The target is a CDI immunity protein domain-containing protein from Bacillales.

Target sequence: MEDKNKKLVNYYFQVLGDDRFLKVLEKLAGGEGYGIEHVWCVFAEDYEEWEEDYFGDEGIAFYFDYPAVEEDEEVIIDYETLFIYLKEITGDYIARHPENESEIEKYMNKIKERYQIKKSWKVNHLGGNQ

Starting nanobody, numbered sequentially rather than by an antibody scheme: QVQLQESGGGLVQAGGSLRLSCAASGSISSRNGWGWYRQAPGKQRELVAAINRLGITKYANSVKGRFTISRDNAANTVYLQMNSLKPEDTAVYYCNVSKRTGPDSKEEYWGQGTQVTVSS

Co-folded model of the target and the binder:
């Protein structure tokens, strides 16, 4: 399961390509989904609970539809898991494009900061440390 | 390709009940949402009820408390139980299945519609 989810998230970046890589990270850092038809991602907070694609109140979904894949696939993961995957994916990108390392670090720091805000809200809202 | 088959429409007296059904043939994604829409003569098509993949529902204000949407995932079928029908509910009712396929794109399928007529 974890290996499949990681492979699919890697595939998302492969399909969008390196020329879109910085744009994807910028969008994720702003809490926005991004993609093309049949290969795209979306944050839980972008949905009202009644909407067709709603998957819960936390996390990010990556969607892969035919013909990008043989059968529709989805990955729904929490923000910590997303960050772990992005650390490896950005490491691979920086190996190919070392000139972009400082910009990648900026976006990764914004993503990390954003998850702390959402995680704290989630814990306080649910009363999880009580 | 998805095809939708509606049934259960007809003529009913005010205060009566009808149950609409819509069965899908073909492959339905777990991400699909289902909806019932209606269109009265001279009016625009409007949402009546919707149900998403988690079973969360939405209703038009005019039908809340009277209509209930439900679905059977194993049968690829959605239902609309219509109680306490009023003449203003008279319309062609359409089944809809939809799924987002990108940030600004959606794949939708519509049935041919079934007439509901509520006499006073």
């Amino acid at each position: 399961m974890e290996d499949k989810n990681k492979k699919l998230v890697n595939y998302y970046f492969q399909v969008l390509g390196d020329d879109r890589f910085l744009k994807v990270l910028e969008k994720l850092a702003g809490g926005e989904g991004y993609g093309i038809e049949h290969v795209w991602c979306v944050f839980a907070e972008d949905y009202e609970e009644w909407e067709e694609d709603y998957f819960g109140d936390e996390g990010i979904a990556f969607y892969f539809d035919y013909p990008a894949v043989e059968e529709d696939e989805e990955v729904i993961i929490d923000y910590e898991t997303l960050f772990i995957y992005l650390k490896e994916i950005t490491g691979d990108y920086i190996a190919r494009h070392p000139e972009n390392e400082s910009e990648i670090e900026k976006y990764m720091n914004k993503i990390k900061e954003r998850y702390q805000i959402k995680k704290s809200w989630k814990v306080n809202h649910l009363g999880g440390n009580q | 390709q998805v095809q939708l088959q509606e049934s259960g429409g007809g003529l009913v007296q005010a205060g009566g009940s009808l149950r609409l059904s819509c069965a899908a043939s073909g492959s339905i994604s777990s991400r699909n949402g289902w909806g019932w829409y209606r269109q009265a003569p001279g009016k625009q098509r409007e949402l009546v009820a919707a149900i998403n993949r988690l079973g969360i529902t939405k209703y038009a204000n005019s039908v809340k408390g009277r209509f209930t949407i439900s679905r059977d995932n194993a049968a690829n079928t959605v239902y609309l139980q219509m109680n306490s029908l009023k003449p203003e509910d008279t319309a062609v009712y359409y089944c809809n299945v939809s799924k987002r396929t990108g940030p600004d794109s959606k794949e939708e399928y519509w049935g041919q519609g079934t007439q509901v007529t509520v006499s006073s």

All structures and binding effects described here are computed, not measured.

The first step combines S29N, R53P and S98G in the binder. R53, in CDR2, forms a salt bridge with target E74 and hydrogen bonds to Y63 and the backbone of Y54. S29 in CDR1 and S98 in CDR3 only graze target D72 and E52, respectively. Together the mutations make predicted binding far weaker, and no reliable complex emerges. Losing the arginine is a plausible cause, since proline has neither its charge nor its hydrogen bond donors, but the effects cannot be separated. The starting design remains the template, the best design so far, on which each step builds.

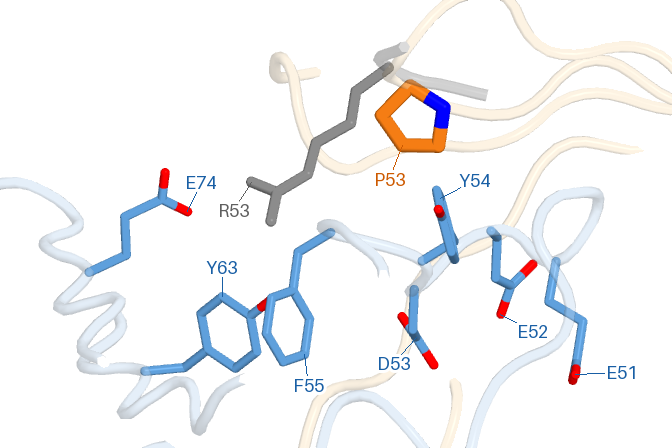
R53P beside target Y54, Y63 and E74, with the old side chain in gray, the new one in orange and target residues in blue. Only one of the repeated predictions is pictured each time, with dashes for its possible hydrogen bonds; a bond that most other predictions lack is treated as absent in the text.

The next mutation is P103F, in CDR3, where the proline rests against target G35 and W40. With it applied, binding is predicted to be reduced. The phenylalanine lies against target G33 and Y34 instead, while binder K99 loses its salt bridge to D65 and T101 loses its hold on H38. The large ring probably shifts the loop off its neighboring contacts. The template is unchanged.

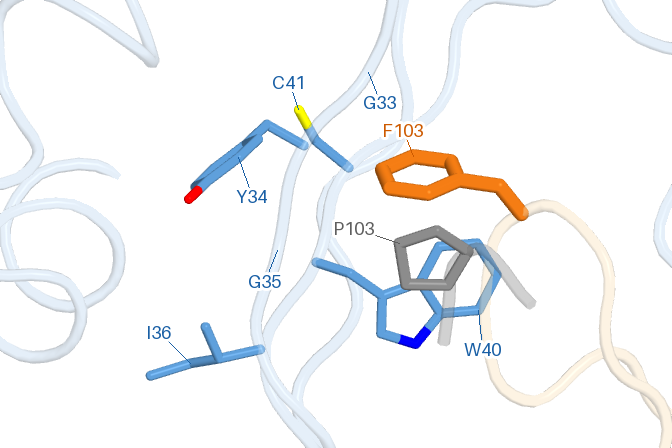
P103F with target G33, Y34, G35 and W40.

I56V shortens a CDR2 side chain that sits against target E49, W50 and Y54. In the model, the binder now binds about as before. Valine retains E49 and W50 but no longer reaches Y54, so that contact seems to contribute little. With no clear gain, the template keeps isoleucine.

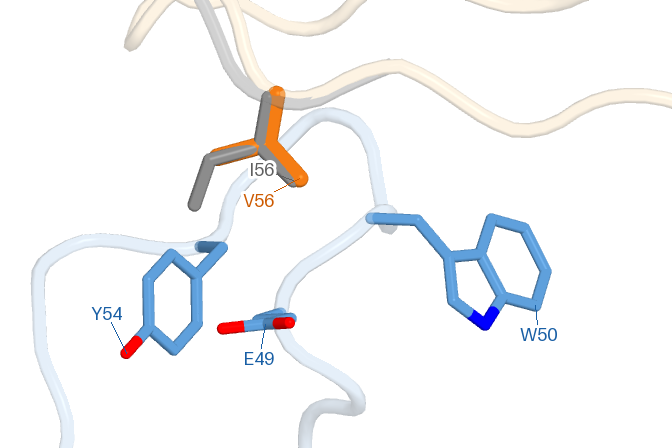
I56V with target E49, W50 and Y54.

R31H, T57F and G102A come next, together. Binder R31, in CDR1, lies against target Y63 and pairs with D65. T57 has no lasting contact, and G102 skims target I36, E37 and W40. Their predicted effect is to weaken binding. H31 hydrogen bonds to target D53 in place of the arginine's contacts, F57 finds no partner, and A102 only brushes W40. Binder T101 also loses its backbone bond to H38. A mostly neutral histidine is probably a poor partner for this acidic patch, though the alanine may share the blame. None is kept.

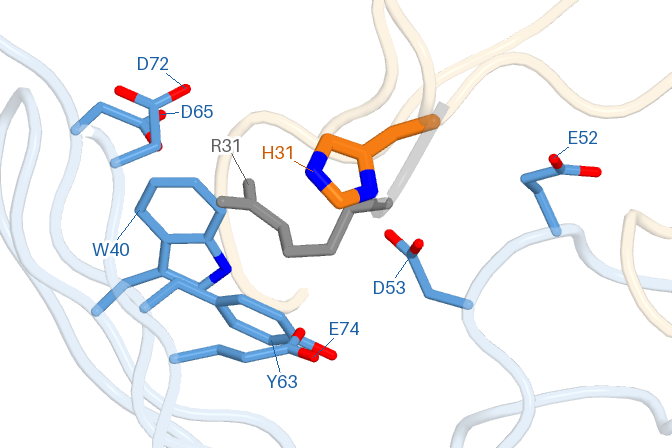
R31H with target D53, Y63 and D65.

S29R, R31N and R53H add an arginine at a position close to target D72 and remove those paired with D65 and E74. Introducing them sharply lowers the computed affinity. No dependable binding mode is found, which suggests that a positive charge at position 29 cannot make up for the lost ones. The template stands.

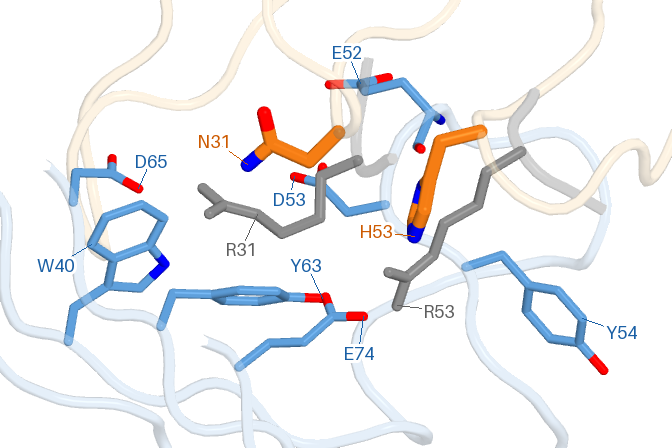
R53H and R31N with target Y54, Y63, D65 and E74.

L54G removes the CDR2 side chain that leans on target Y54 and F55. In its presence, modelled binding appears diminished. Glycine makes no persistent contact, and binder T101 lets go of H38, although S98 gains a hydrogen bond to E52. The leucine likely helps seat the binder by covering the aromatic rings, and it stays in the template.

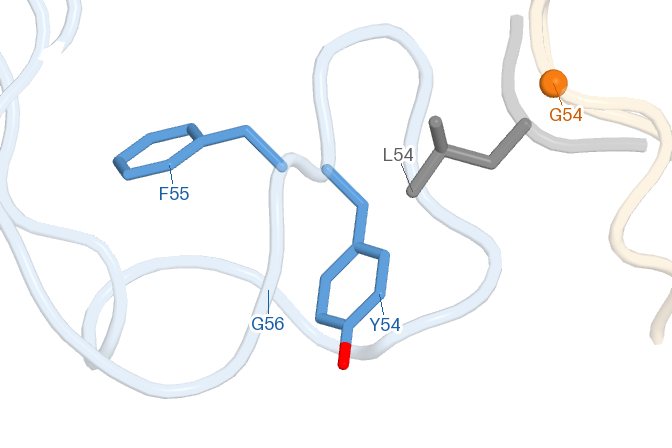
L54G with target Y54 and F55.

R31F alone replaces the arginine that touches target Y63 and D65. It makes predicted binding far weaker, leaving no trustworthy pose. Phenylalanine could in principle stack on a tyrosine, but it cannot pair with an aspartate. The result points to a need for the arginine's charge and flexible reach, and the mutation is dropped.

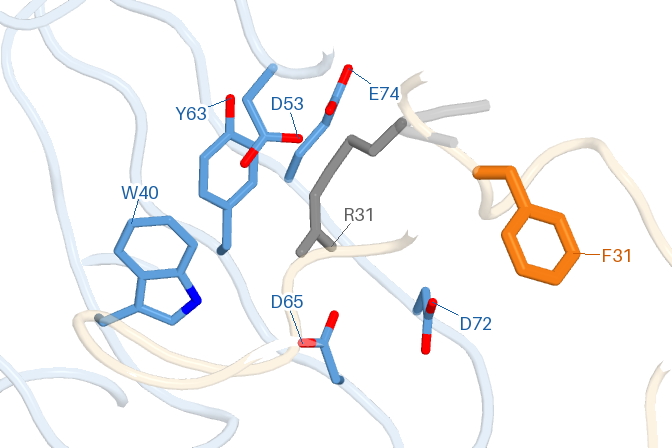
R31F, laid onto the earlier design's pose, with target Y63, D65 and D72.

G102S gives a small polar side chain to the CDR3 position that skims target I36, E37 and W40. With it applied, binding is expected to be enhanced. Serine touches the same residues just as lightly, but binder T101 gains a hydrogen bond to E37 and S98 gains one to E52, while P103 leaves G35. The benefit may be indirect, with serine steadying a loop that glycine leaves flexible. This design becomes the template.

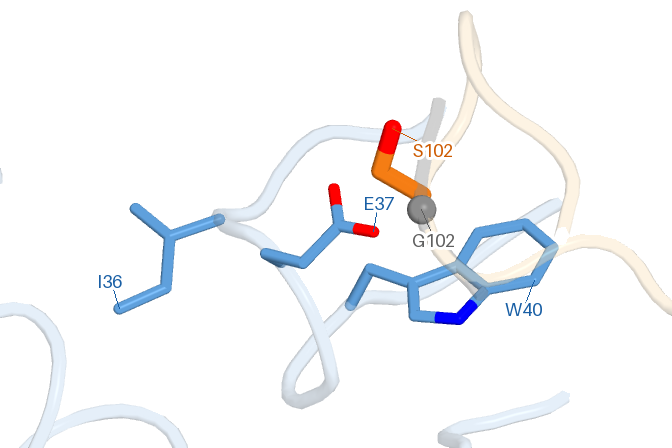
G102S with target I36, E37 and W40.

The following step joins S29Q, N52G and R53Y. In the template, S29 hydrogen bonds to target D72. Binder N52 bonds to the backbone of E49 and E51 and rests on W50 and E52, while R53 engages target D53, Y54, Y63 and E74. The mutated binder is predicted to bind much less readily. Q29 loses its partner, G52 hardly reaches the target, and Y53 makes only a backbone bond to E52. Dismantling the polar network of CDR2 is the likely cause, though no single mutation is isolated. All are discarded.

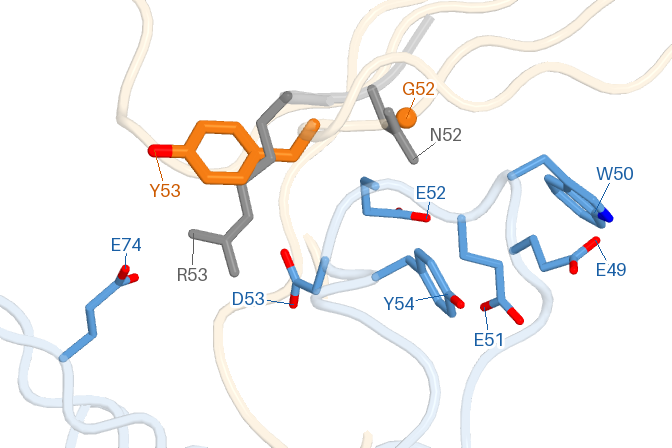
R53Y and N52G with target E49, W50, E51, E52, Y54 and E74.

S102V puts a branched, nonpolar group where serine lightly touches target I36, E37 and W40. Its computed effect is to weaken binding. Valine fits more closely against those residues, yet binder R100 comes off W40 and R53 trades its bonds to the backbone of D53 and Y54 for other contacts. Extra bulk here seems to disturb more valuable interactions, so serine stays.

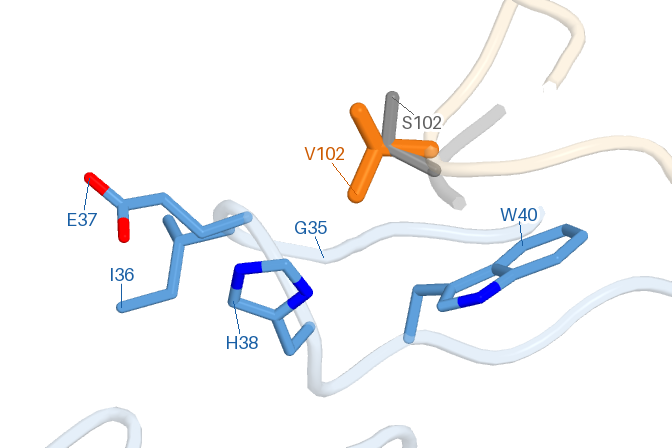
S102V with target I36, E37 and W40.

T101I, P103L and S105T all fall in CDR3. T101 lies against target H38, bonds through its backbone to H38 and W40 and, like S105, hydrogen bonds to E37. P103 now rests on target Y34 and W40. Introducing this set raises the predicted affinity. I101 preserves the backbone bonds and the packing on H38, and L103 spreads across target G33, Y34, W40 and V42. The hydrogen bonds from positions 101 and 105 to E37 disappear, as does the contact of binder R100 with Y47. Better nonpolar burial may outweigh these losses, with leucine adapting to the surface where the rigid phenylalanine left W40. The credit belongs to the set as a whole, and all three enter the template.

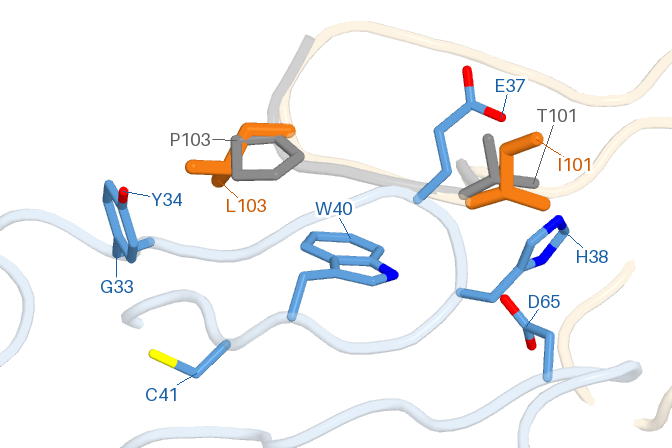
T101I and P103L with target G33, Y34, E37, H38 and W40.

G33N adds a side chain to the binder's own G33, a CDR1 residue that just grazes target E52. In its presence, predicted binding appears diminished. The asparagine presses against E52 and bonds to its backbone, but binder N52 loses its links to E49 and W50, and R53 its bond to the backbone of D53. The newcomer probably crowds CDR2, and the template retains glycine.

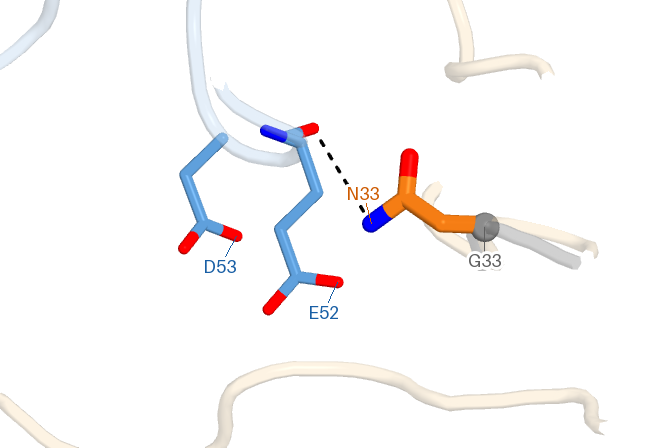
Binder G33N with target E52 and D53.

S102P replaces the serine, which in the current template sits against target E37. It makes modelled binding far weaker. Proline lies on W40 instead, and although binder R100 gains a salt bridge to D46, R31 loses one to D72 and N52 comes off W50. Proline restricts the backbone and lacks an amide hydrogen, so it may force an unsuitable shape on the loop. The template is unchanged.

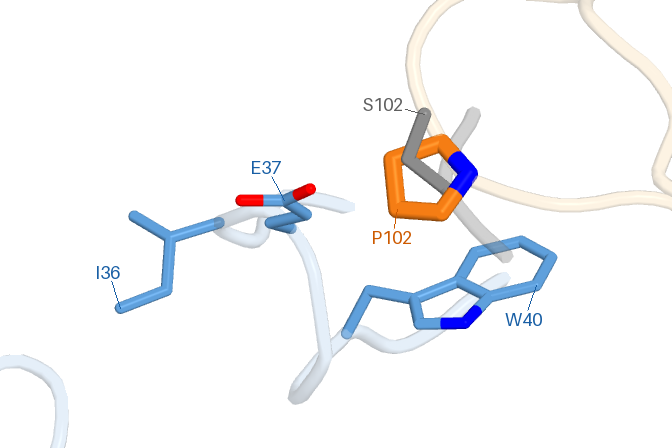
S102P with target I36, E37 and W40.

R31I, L54F and S98R are tried together. Binder R31 lies against target Y63 and pairs with D65 and D72, L54 leans on Y54, and S98 hydrogen bonds to E52. With these applied, predicted binding is greatly reduced, and the complex cannot be placed with confidence. Given R31F, another nonpolar residue at position 31 could be explanation enough, so little can be concluded about the other mutations. None is carried forward.

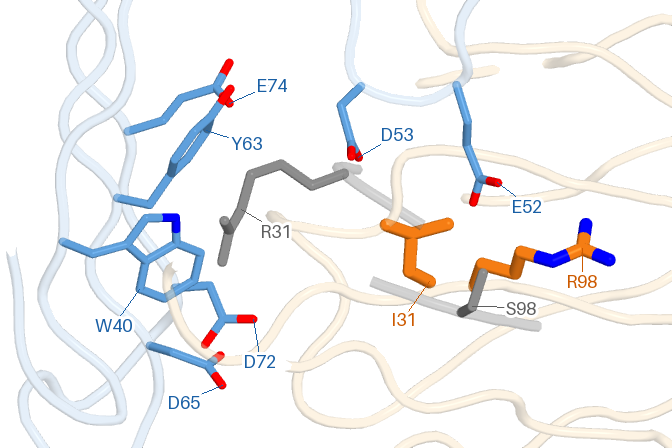
R31I and S98R with target E52, Y63, D65 and D72.

K106R exchanges one basic residue for another in CDR3, where lysine lies against target E52 and forms a salt bridge with it. The binder is now predicted to bind more readily. Arginine retains E52 and also pairs with E51, and binder R53 settles against D53. The broad guanidinium group seems better able to span adjacent glutamates. The mutation is kept.

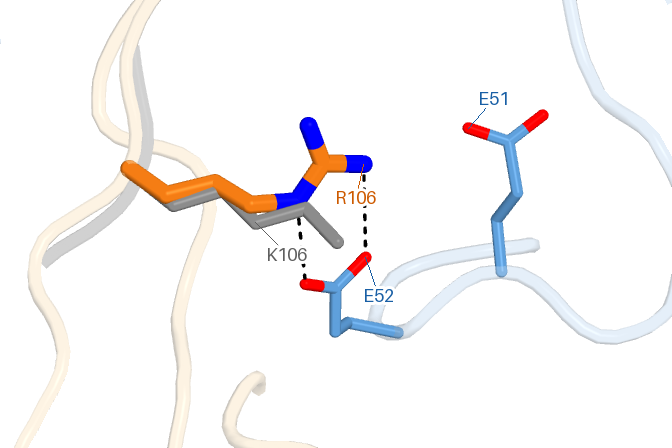
K106R with target E51 and E52.

This gives the best design overall, which carries T101I, G102S, P103L, S105T and K106R, all in CDR3. Its interface is modelled with confidence, and it is predicted to bind far better than the starting nanobody.

Final sequence: QVQLQESGGGLVQAGGSLRLSCAASGSISSRNGWGWYRQAPGKQRELVAAINRLGITKYANSVKGRFTISRDNAANTVYLQMNSLKPEDTAVYYCNVSKRISLDTREEYWGQGTQVTVSS

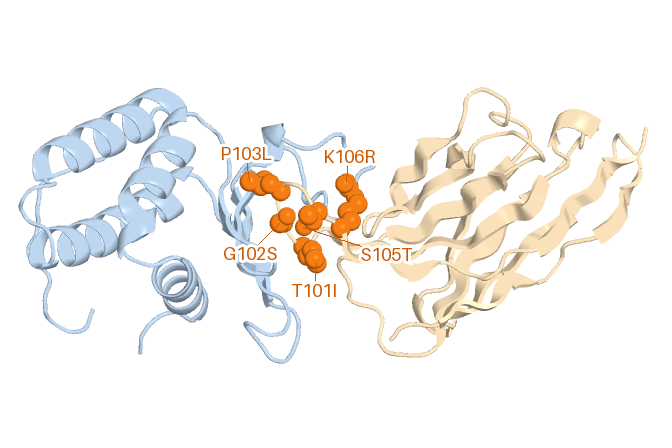
The final complex, with the target in pale blue, the binder in pale orange and side chains that differ from the start as orange spheres.

The predictions favor a binder that meets this target's acidic residues with long, positively charged side chains. Binder R31 pairs with target D65 and D72, R53 with E74, and R106 with E51 and E52. Every variant lacking R31 or R53 fares worse, though only R31 is tested alone. Binder K99 and R100 add salt bridges but are never mutated, and N52 contributes polar contacts to the target's backbone.

Around these charges, the models favor aliphatic side chains on the target's aromatic residues: leucine at binder position 54 against Y54, isoleucine or valine at 56 against W50 and, as part of a combined change, I101 and L103 against H38, Y34 and W40. Position 102 does best with a small polar serine, and binder position 33 with glycine. The changes to avoid are removing the arginines, stripping the side chain from position 54, and placing asparagine at 33, valine or proline at 102, or phenylalanine at 103. Those last substitutions each make new local contacts, but apparently at the expense of better ones elsewhere.